The binder, an antibody Fv, covers a mostly helical surface where nonpolar side chains lie among charged ones. This surface belongs to DNA gyrase subunit A from Brevibacterium, possibly represented here by just one domain.

Target sequence: MKTPGKKQPTASDAQQEETNLIGRIALLEALCTGLDRRREVLEVLEAAEDPDIALERLQDKLDLEPEGARAVLDMQLLRLTTTERDKTAAELAEAHVRLRKVRQESME

Starting design: VH: QVQLVQSGAEMKKPGSSVKVSCKASGGIKLISIIDWVRQAPGQGLEWMGGIDPPPEEAKYAEKFQGRLTITADRATNTAYMELSSLRFEDTAIYYCARFTFLLNTKESEQYWGQGTLVTVSS VL: DIVMTQSPLSLPVTPGEPASISCRSNQSLVDTVGYTYLNWYLQRPGQSPQVLIYFALKRAPGVPDRFSGSGSGTDFTLKISRVEAEDVGVYYCMQNYYELLTFGPGTKVDIK

The two are predicted to dock like this:
């Protein structure tokens, strides 16, 4: 639903939105990677003695940064369902589209 | 290993259309992130357009707006470009490429196809 | 519109000597968290382009350490510390910060 009457964001608002979107995209990318490679995620978790070891092994196995590996480790199992995997992918796509719009709107 | 493999060379007449395919293999994520770049003989690289992840939305350089259509088929991991109303100056090598960065990974996902020569002549 | 320029457009080199190629953008390519969306590609004769440098500074896998990138928001440099015969070809910079991608005009590197 569109928000009628809302003013265009200022340059400071656009910079903040870009920063937020970049962070959100990085998180969603990690989740999509974990969901796509869920069997490897489970193998790592089953073999690890504790969560700290699991975190390190996820980073190496899936080639993820620490924040992304934490997101995969902490995600709710219900995200593994087909509907939730599709929703996660859709959220990532929407964030990319929004980021490009924010960048284009701030072009000099 | 990740590969982008393009369809073969085409000989076309002015006014016709060409459709070039770009098949991805080797575990490429988000096949909808494919750009198209062409290179006329003796010239530099020219970006034509690209396709975004689902919902799939194509974007085009202004020069090609109205003549270029970019699509993707996730079932076959294949992206396509179709250029209509061909002119002599459309003679070029057409590349598909992936310029996407995955911000959360330690490696880039940049790849180029092998190129498809399209020759437009009478 | 983003304009990307390169200097020089033609660069004759002597093997074993350093080489340097400049790229300039009319717009900053740095995002709010510090990522810089400037890439360098080499196209050897008869081949597809290949990525050398991404995010302005990072060498792509398999690229020799004689290649390095540097620069700031609008001014970028690709350096080859010791040119080898296999380095002949055309070097392109490219920006992928904005949705409409832009290549520089290219710098042709040839042996003297």

Every structure and every verdict on binding here is computed, not measured. HC and LC mark the binder's heavy and light chains, each numbered sequentially; residues without a chain label belong to the target.

What does mutant 1, HC P55L + HC N104G + HC E107L + LC Y97L, do to the starting design? HC N104 lies against A26, E29 and A30, LC Y97 hydrogen-bonds to E18, and the other two lack steady contacts.

Result: Expected affinity is about the same, so the start is kept. HC L55 reaches E94 and V97, HC L107 meets D63, and HC G104 bonds to the E65 backbone. Losing the HC N104 contacts, the E18 bond and the HC D52 salt bridge to R100 may cancel these gains.

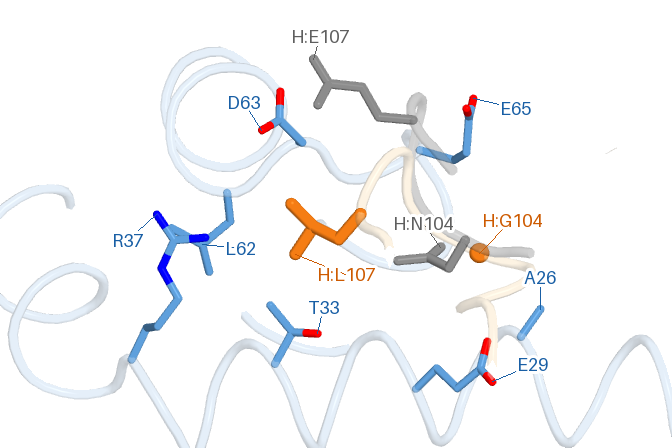
HC N104G and HC E107L near A26, E29, D63 and E65, with old side chains gray, new ones orange and target residues blue. Dashes in these pictures mark polar contacts in a single prediction; the text goes by what most predictions agree on, which may be fewer bonds.

How does HC I31F + HC D52I + HC N104A + LC A56G compare? HC D52 pairs with R100, HC N104 has a backbone hydrogen bond to E29, and the others have no lasting contact.

Result: This is expected to be a much stronger binder and becomes the best design so far. HC I52 packs against R100, while HC A104 keeps the E29 bond and adds one to the E65 backbone. A small side chain may let CDR-H3 settle closer, though no substitution can be credited alone.

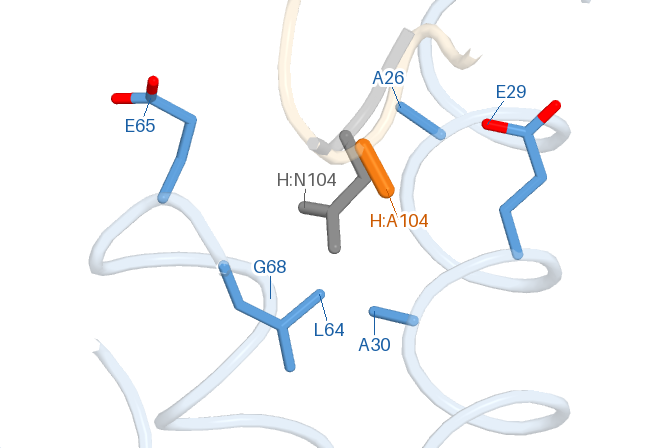
HC N104A beside A26, E29, A30 and E65.

What follows from HC L30V + HC P54G + HC L103K + LC D31E? HC L30 and HC P54 graze the target, HC L103 rests on I22, I25 and A26, and LC D31 forms a salt bridge with R103.

Result: The modelled interface deteriorates, and the mutant is dropped. The pose shifts. LC E31 retains the salt bridge, but HC K103 loses the packing, plausibly because a charge suits this nonpolar patch poorly.

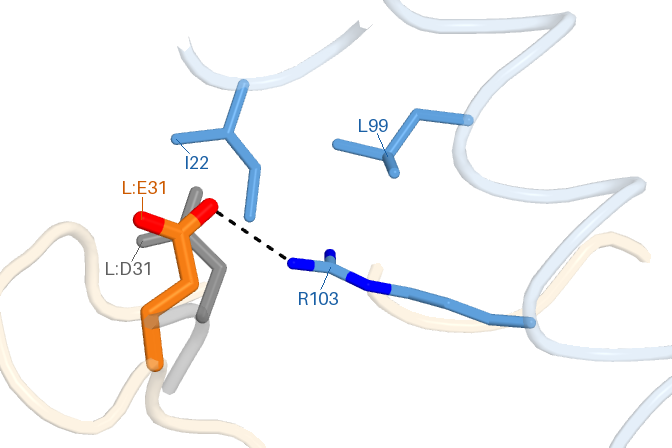
LC D31E near I22, L99 and R103, with the old binder laid onto the new pose.

Mutant 4 is HC P53R + LC Y37F + LC Y97F + LC Y98F; how does it fare? HC P53 has no steady partner. All three tyrosines lean on R103, with hydrogen bonds from LC Y37 to R103 and LC Y97 to E18.

Result: It is expected to reduce affinity sharply. Both side-chain bonds vanish, and LC F98 touches M107 but no longer R103. A looser hold on that arginine is a likely cause, though which hydroxyl matters is unresolved.

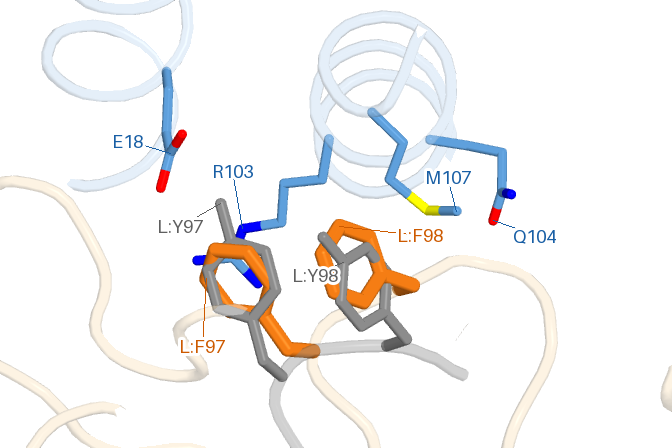
LC Y97F and LC Y98F around E18, R103 and M107.

What happens with HC I33Y + HC P54I + HC P55I? Of the old residues, only HC P54 brushes the target, at A93.

Result: The modelled interface improves, giving a new best design so far. HC I54 covers D86, A89 and A90, HC I55 covers A90, A93 and E94, and HC Y33 just reaches V97. Alanines leave a helix face open, and the isoleucines probably fill that space.

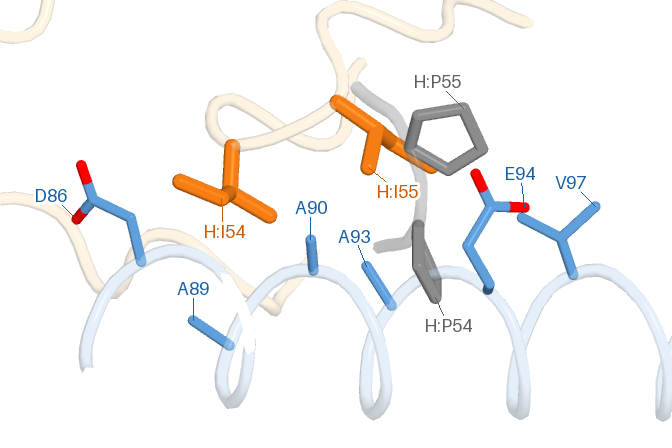
HC P54I and HC P55I along D86, A89, A90, A93 and E94, with the old binder laid onto the new pose.

Where does HC S32Y + HC L103I + LC Y35N lead? Only HC L103 has steady contacts, packing on I22, I25 and A26.

Result: Predicted affinity hardly moves, and the substitutions are not kept. HC I103 trades A26 for H96, and HC Y32 meets L92 as HC F31 leaves it. Contacts seem to be exchanged more than added.

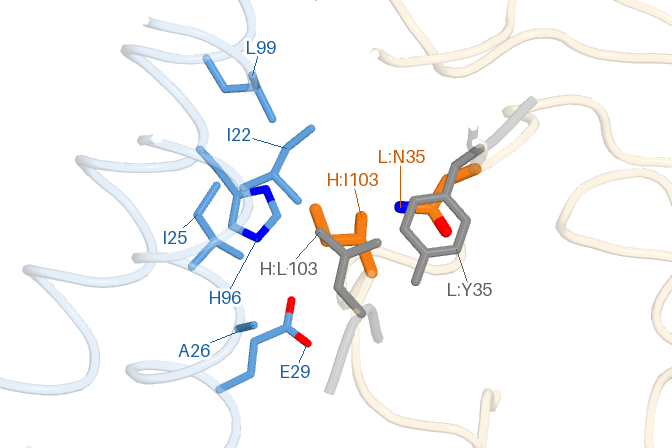
HC L103I and LC Y35N with I22, I25, A26 and H96.

Next comes HC F31L + HC L102F + HC A104Y + LC T32A; what is the effect? HC F31 touches C32, A89 and L92, both CDR-H3 residues touch E29, and LC T32 lies on Q15 and E18 while bonding to T19.

Result: The mutant is expected to be a weaker binder. HC F102 reaches L92, but HC L31 and LC A32 largely let go, and HC Y104 loses A30. The shortened side chains may leave gaps that bulk elsewhere cannot offset.

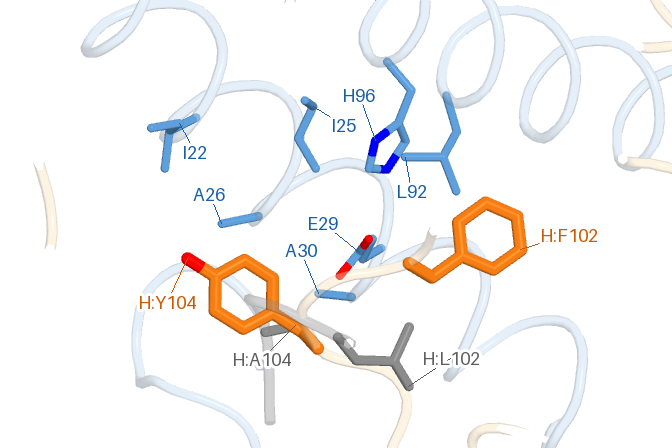
HC A104Y and HC L102F near A26, E29, A30 and L92.

What should we make of HC L103N + LC N96S + LC Y98L? HC L103 occupies the patch around I25, LC N96 skims R100, and LC Y98 spans R103 and M107.

Result: The modelled interface deteriorates badly. HC N103 keeps only its backbone bond to E29, LC S96 loses touch, and LC L98 holds only M107. Packing is lost in both chains, which may explain the size of the drop.

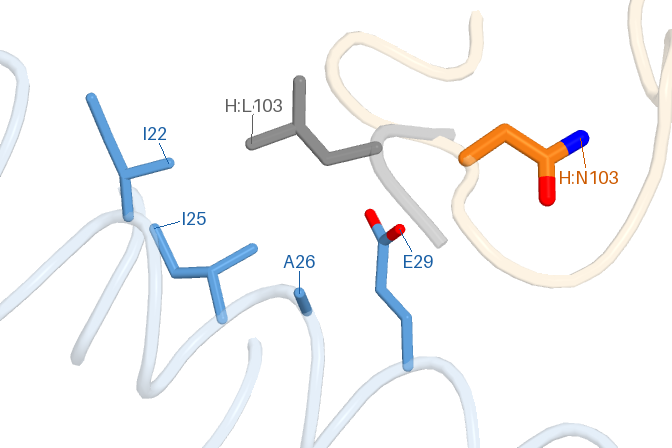
HC L103N facing I22, I25, A26 and E29.

How does mutant 9, HC I54L + HC I55M + LC Y98R, turn out? The isoleucines cover the helix from D86 to E94, and the tyrosine lies on R103 and M107.

Result: A far weaker binder is expected. HC L54 loses D86, HC M55 loses A90, and LC R98 swaps packing on R103 for a bond to its backbone. Shape may matter as well as hydrophobicity, and arginine brings like charge toward R103.

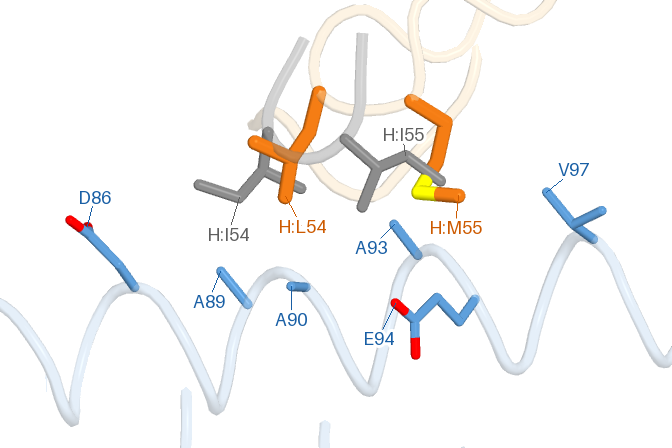
HC I54L and HC I55M against D86, A90, A93 and E94.

What about HC I54Y + LC Q27S + LC T32S + LC Y97Q? HC I54 packs on D86, A89 and A90, LC Q27 on M107 and E108, LC T32 on Q15 and E18, and LC Y97 on R103.

Result: These are expected to reduce affinity. HC Y54 hydrogen-bonds to D86 and LC S32 to E18 and T19, while LC Q97 stays on R103. However, LC S27 detaches and LC S32 leaves Q15. Exposed hydrogen bonds compete with water and may not repay lost packing.

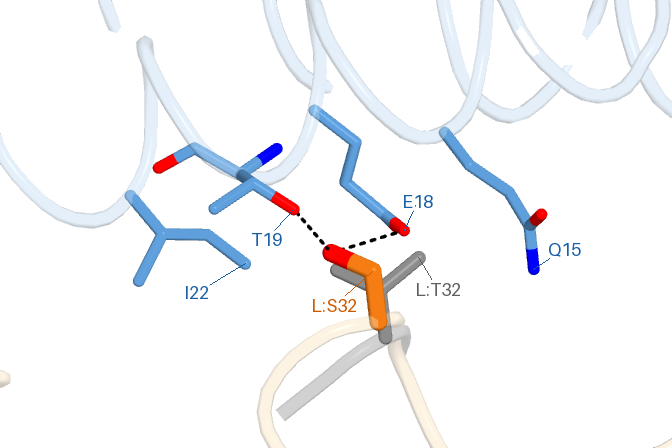
LC T32S beside Q15, E18 and T19.

Which way does HC I55T + HC L102S + HC K106M go? HC I55 sits on A90, A93 and E94, HC L102 rests on E29, and HC K106 pairs with E65.

Result: Expected affinity falls steeply. HC T55 hardly reaches the helix, HC S102 replaces packing with a hydrogen bond to E29, and the salt bridge disappears. Any of these losses could contribute.

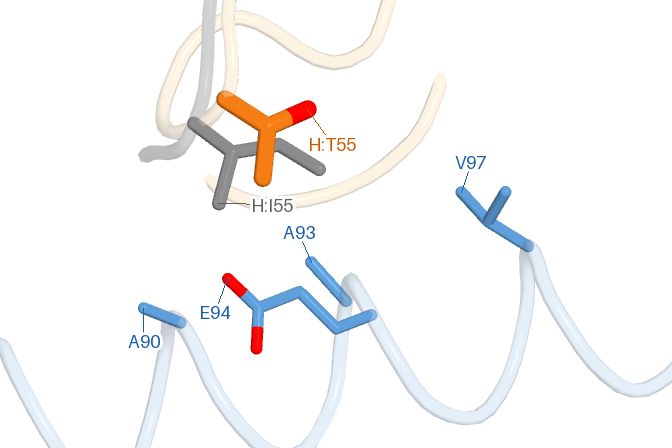
HC I55T opposite A90, A93 and E94.

What does HC L30R + HC L103I + LC T32I + LC Y97F bring? HC L30 grazes D86, HC L103 lies on I22, I25 and A26, LC T32 bonds to T19, and LC Y97 bonds to E18.

Result: The set is expected to enhance affinity and becomes the best design so far. HC R30 forms a salt bridge with D86 and packs on A89 and R85, despite the latter's like charge. HC I103 contacts I25 and H96, while LC I32 and LC F97 keep their packing without those side-chain bonds. The arginine is a plausible contributor, and the LC Y97 hydroxyl looks dispensable.

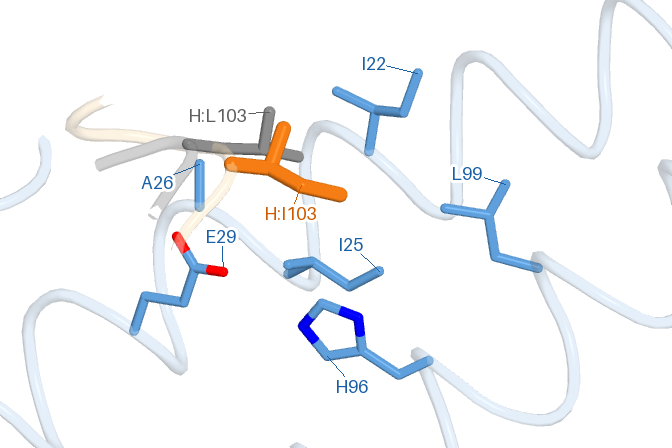
HC L103I near I25, E29 and H96.

How does the interface respond to HC I55Y + LC Y37W + LC Y98Q? HC I55 covers A90, A93 and E94, LC Y37 hydrogen-bonds to R103, and LC Y98 lies across R103, Q104 and M107.

Result: The modelled interface deteriorates greatly. HC Y55 moves off the alanines toward V97, LC W37 gains L99 but loses the bond, and LC Q98 bonds to Q104 while leaving R103. Again, a weakened grip on both sites may be responsible.

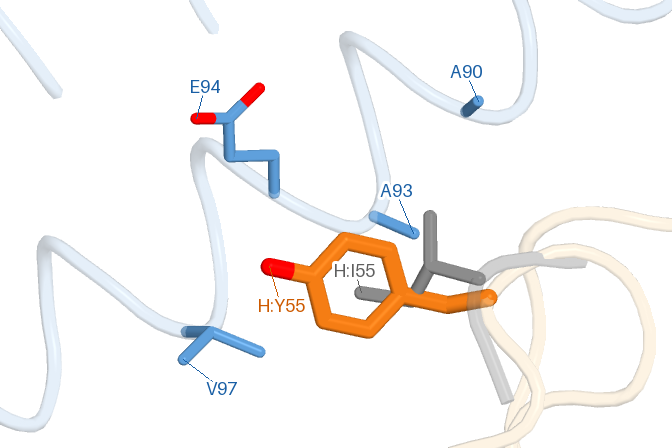
HC I55Y with A90, A93, E94 and V97.

What comes of HC R30K + LC V33F + LC F97W + LC E99F? HC R30 engages R85, D86 and A89, LC V33 touches I22, LC F97 touches R103, and LC E99 skims R100, K101 and Q104.

Result: This is expected to be a much weaker binder. HC K30 keeps only D86, yet LC F33 adds T19, LC W97 retains R103, and LC F99 reaches V97 and R100. The contacts do not readily explain so large a drop; crowding or losing an acid near basic residues might.

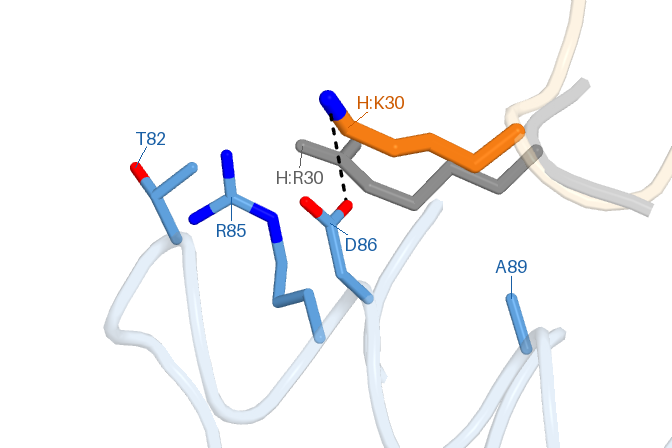
HC R30K near R85, D86 and A89.

And how does HC F101W + HC A104D + LC I32M perform? HC F101 brushes E29, H96 and R100, HC A104 packs on A26 and E29, and LC I32 on Q15 and E18.

Result: It is expected to reduce affinity. HC W101 packs on R100 and LC M32 keeps the same partners, but HC D104 loses its packing and sits near E65. Repulsion between these acids is a likely cost.

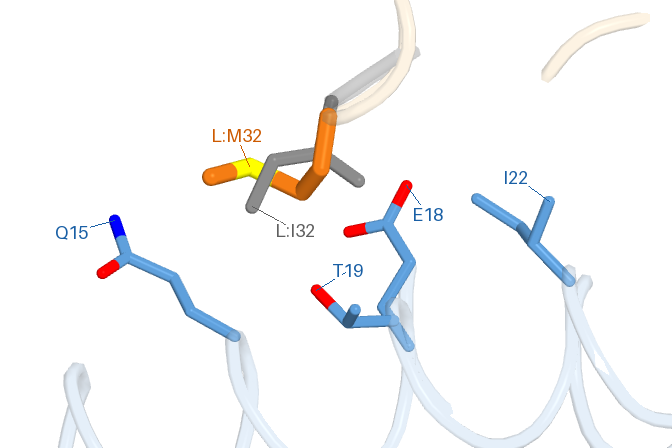
LC I32M beside Q15 and E18.

The overall best is mutant 12, which also carries the substitutions of mutants 2 and 5. Its interface is confidently predicted, and it is expected to be a much stronger binder than the start.

Final design: VH: QVQLVQSGAEMKKPGSSVKVSCKASGGIKRFSYIDWVRQAPGQGLEWMGGIIPIIEEAKYAEKFQGRLTITADRATNTAYMELSSLRFEDTAIYYCARFTFLIATKESEQYWGQGTLVTVSS VL: DIVMTQSPLSLPVTPGEPASISCRSNQSLVDIVGYTYLNWYLQRPGQSPQVLIYFGLKRAPGVPDRFSGSGSGTDFTLKISRVEAEDVGVYYCMQNFYELLTFGPGTKVDIK

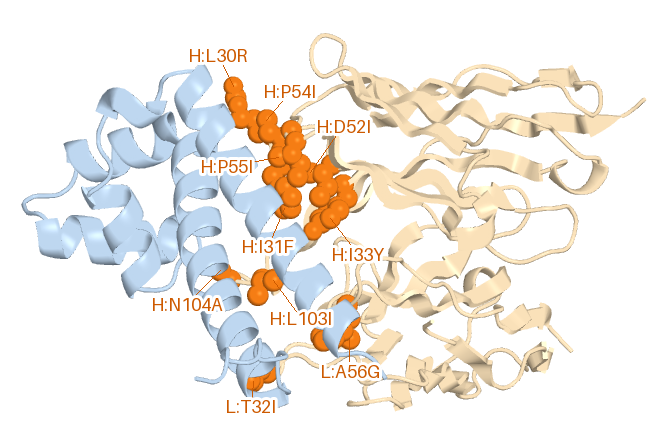
The final complex, with the target pale blue, the binder pale orange and side chains that differ from the start as orange spheres.

What, then, does this target want? Since substitutions always came in groups, each preference is an inference. The predictions favor isoleucines at HC 54 and HC 55 over A89, A90 and A93, with HC F31 nearby and arginine at HC 30 pairing with D86. Around I25 and E29, they favor leucine or isoleucine at HC 103 and a small, uncharged residue at HC 104, both bonding to E29 through the backbone. R103 is best enclosed by LC D31, LC Y37, LC Y98 and phenylalanine or tyrosine at LC 97, while LC I32 covers Q15 and E18.

The predictions argue against polar or charged residues at HC 103, acid or bulk at HC 104, and giving up packing for exposed hydrogen bonds. Above all, they favor keeping HC I55 and LC Y98: every mutant that replaces either is expected to bind far more weakly.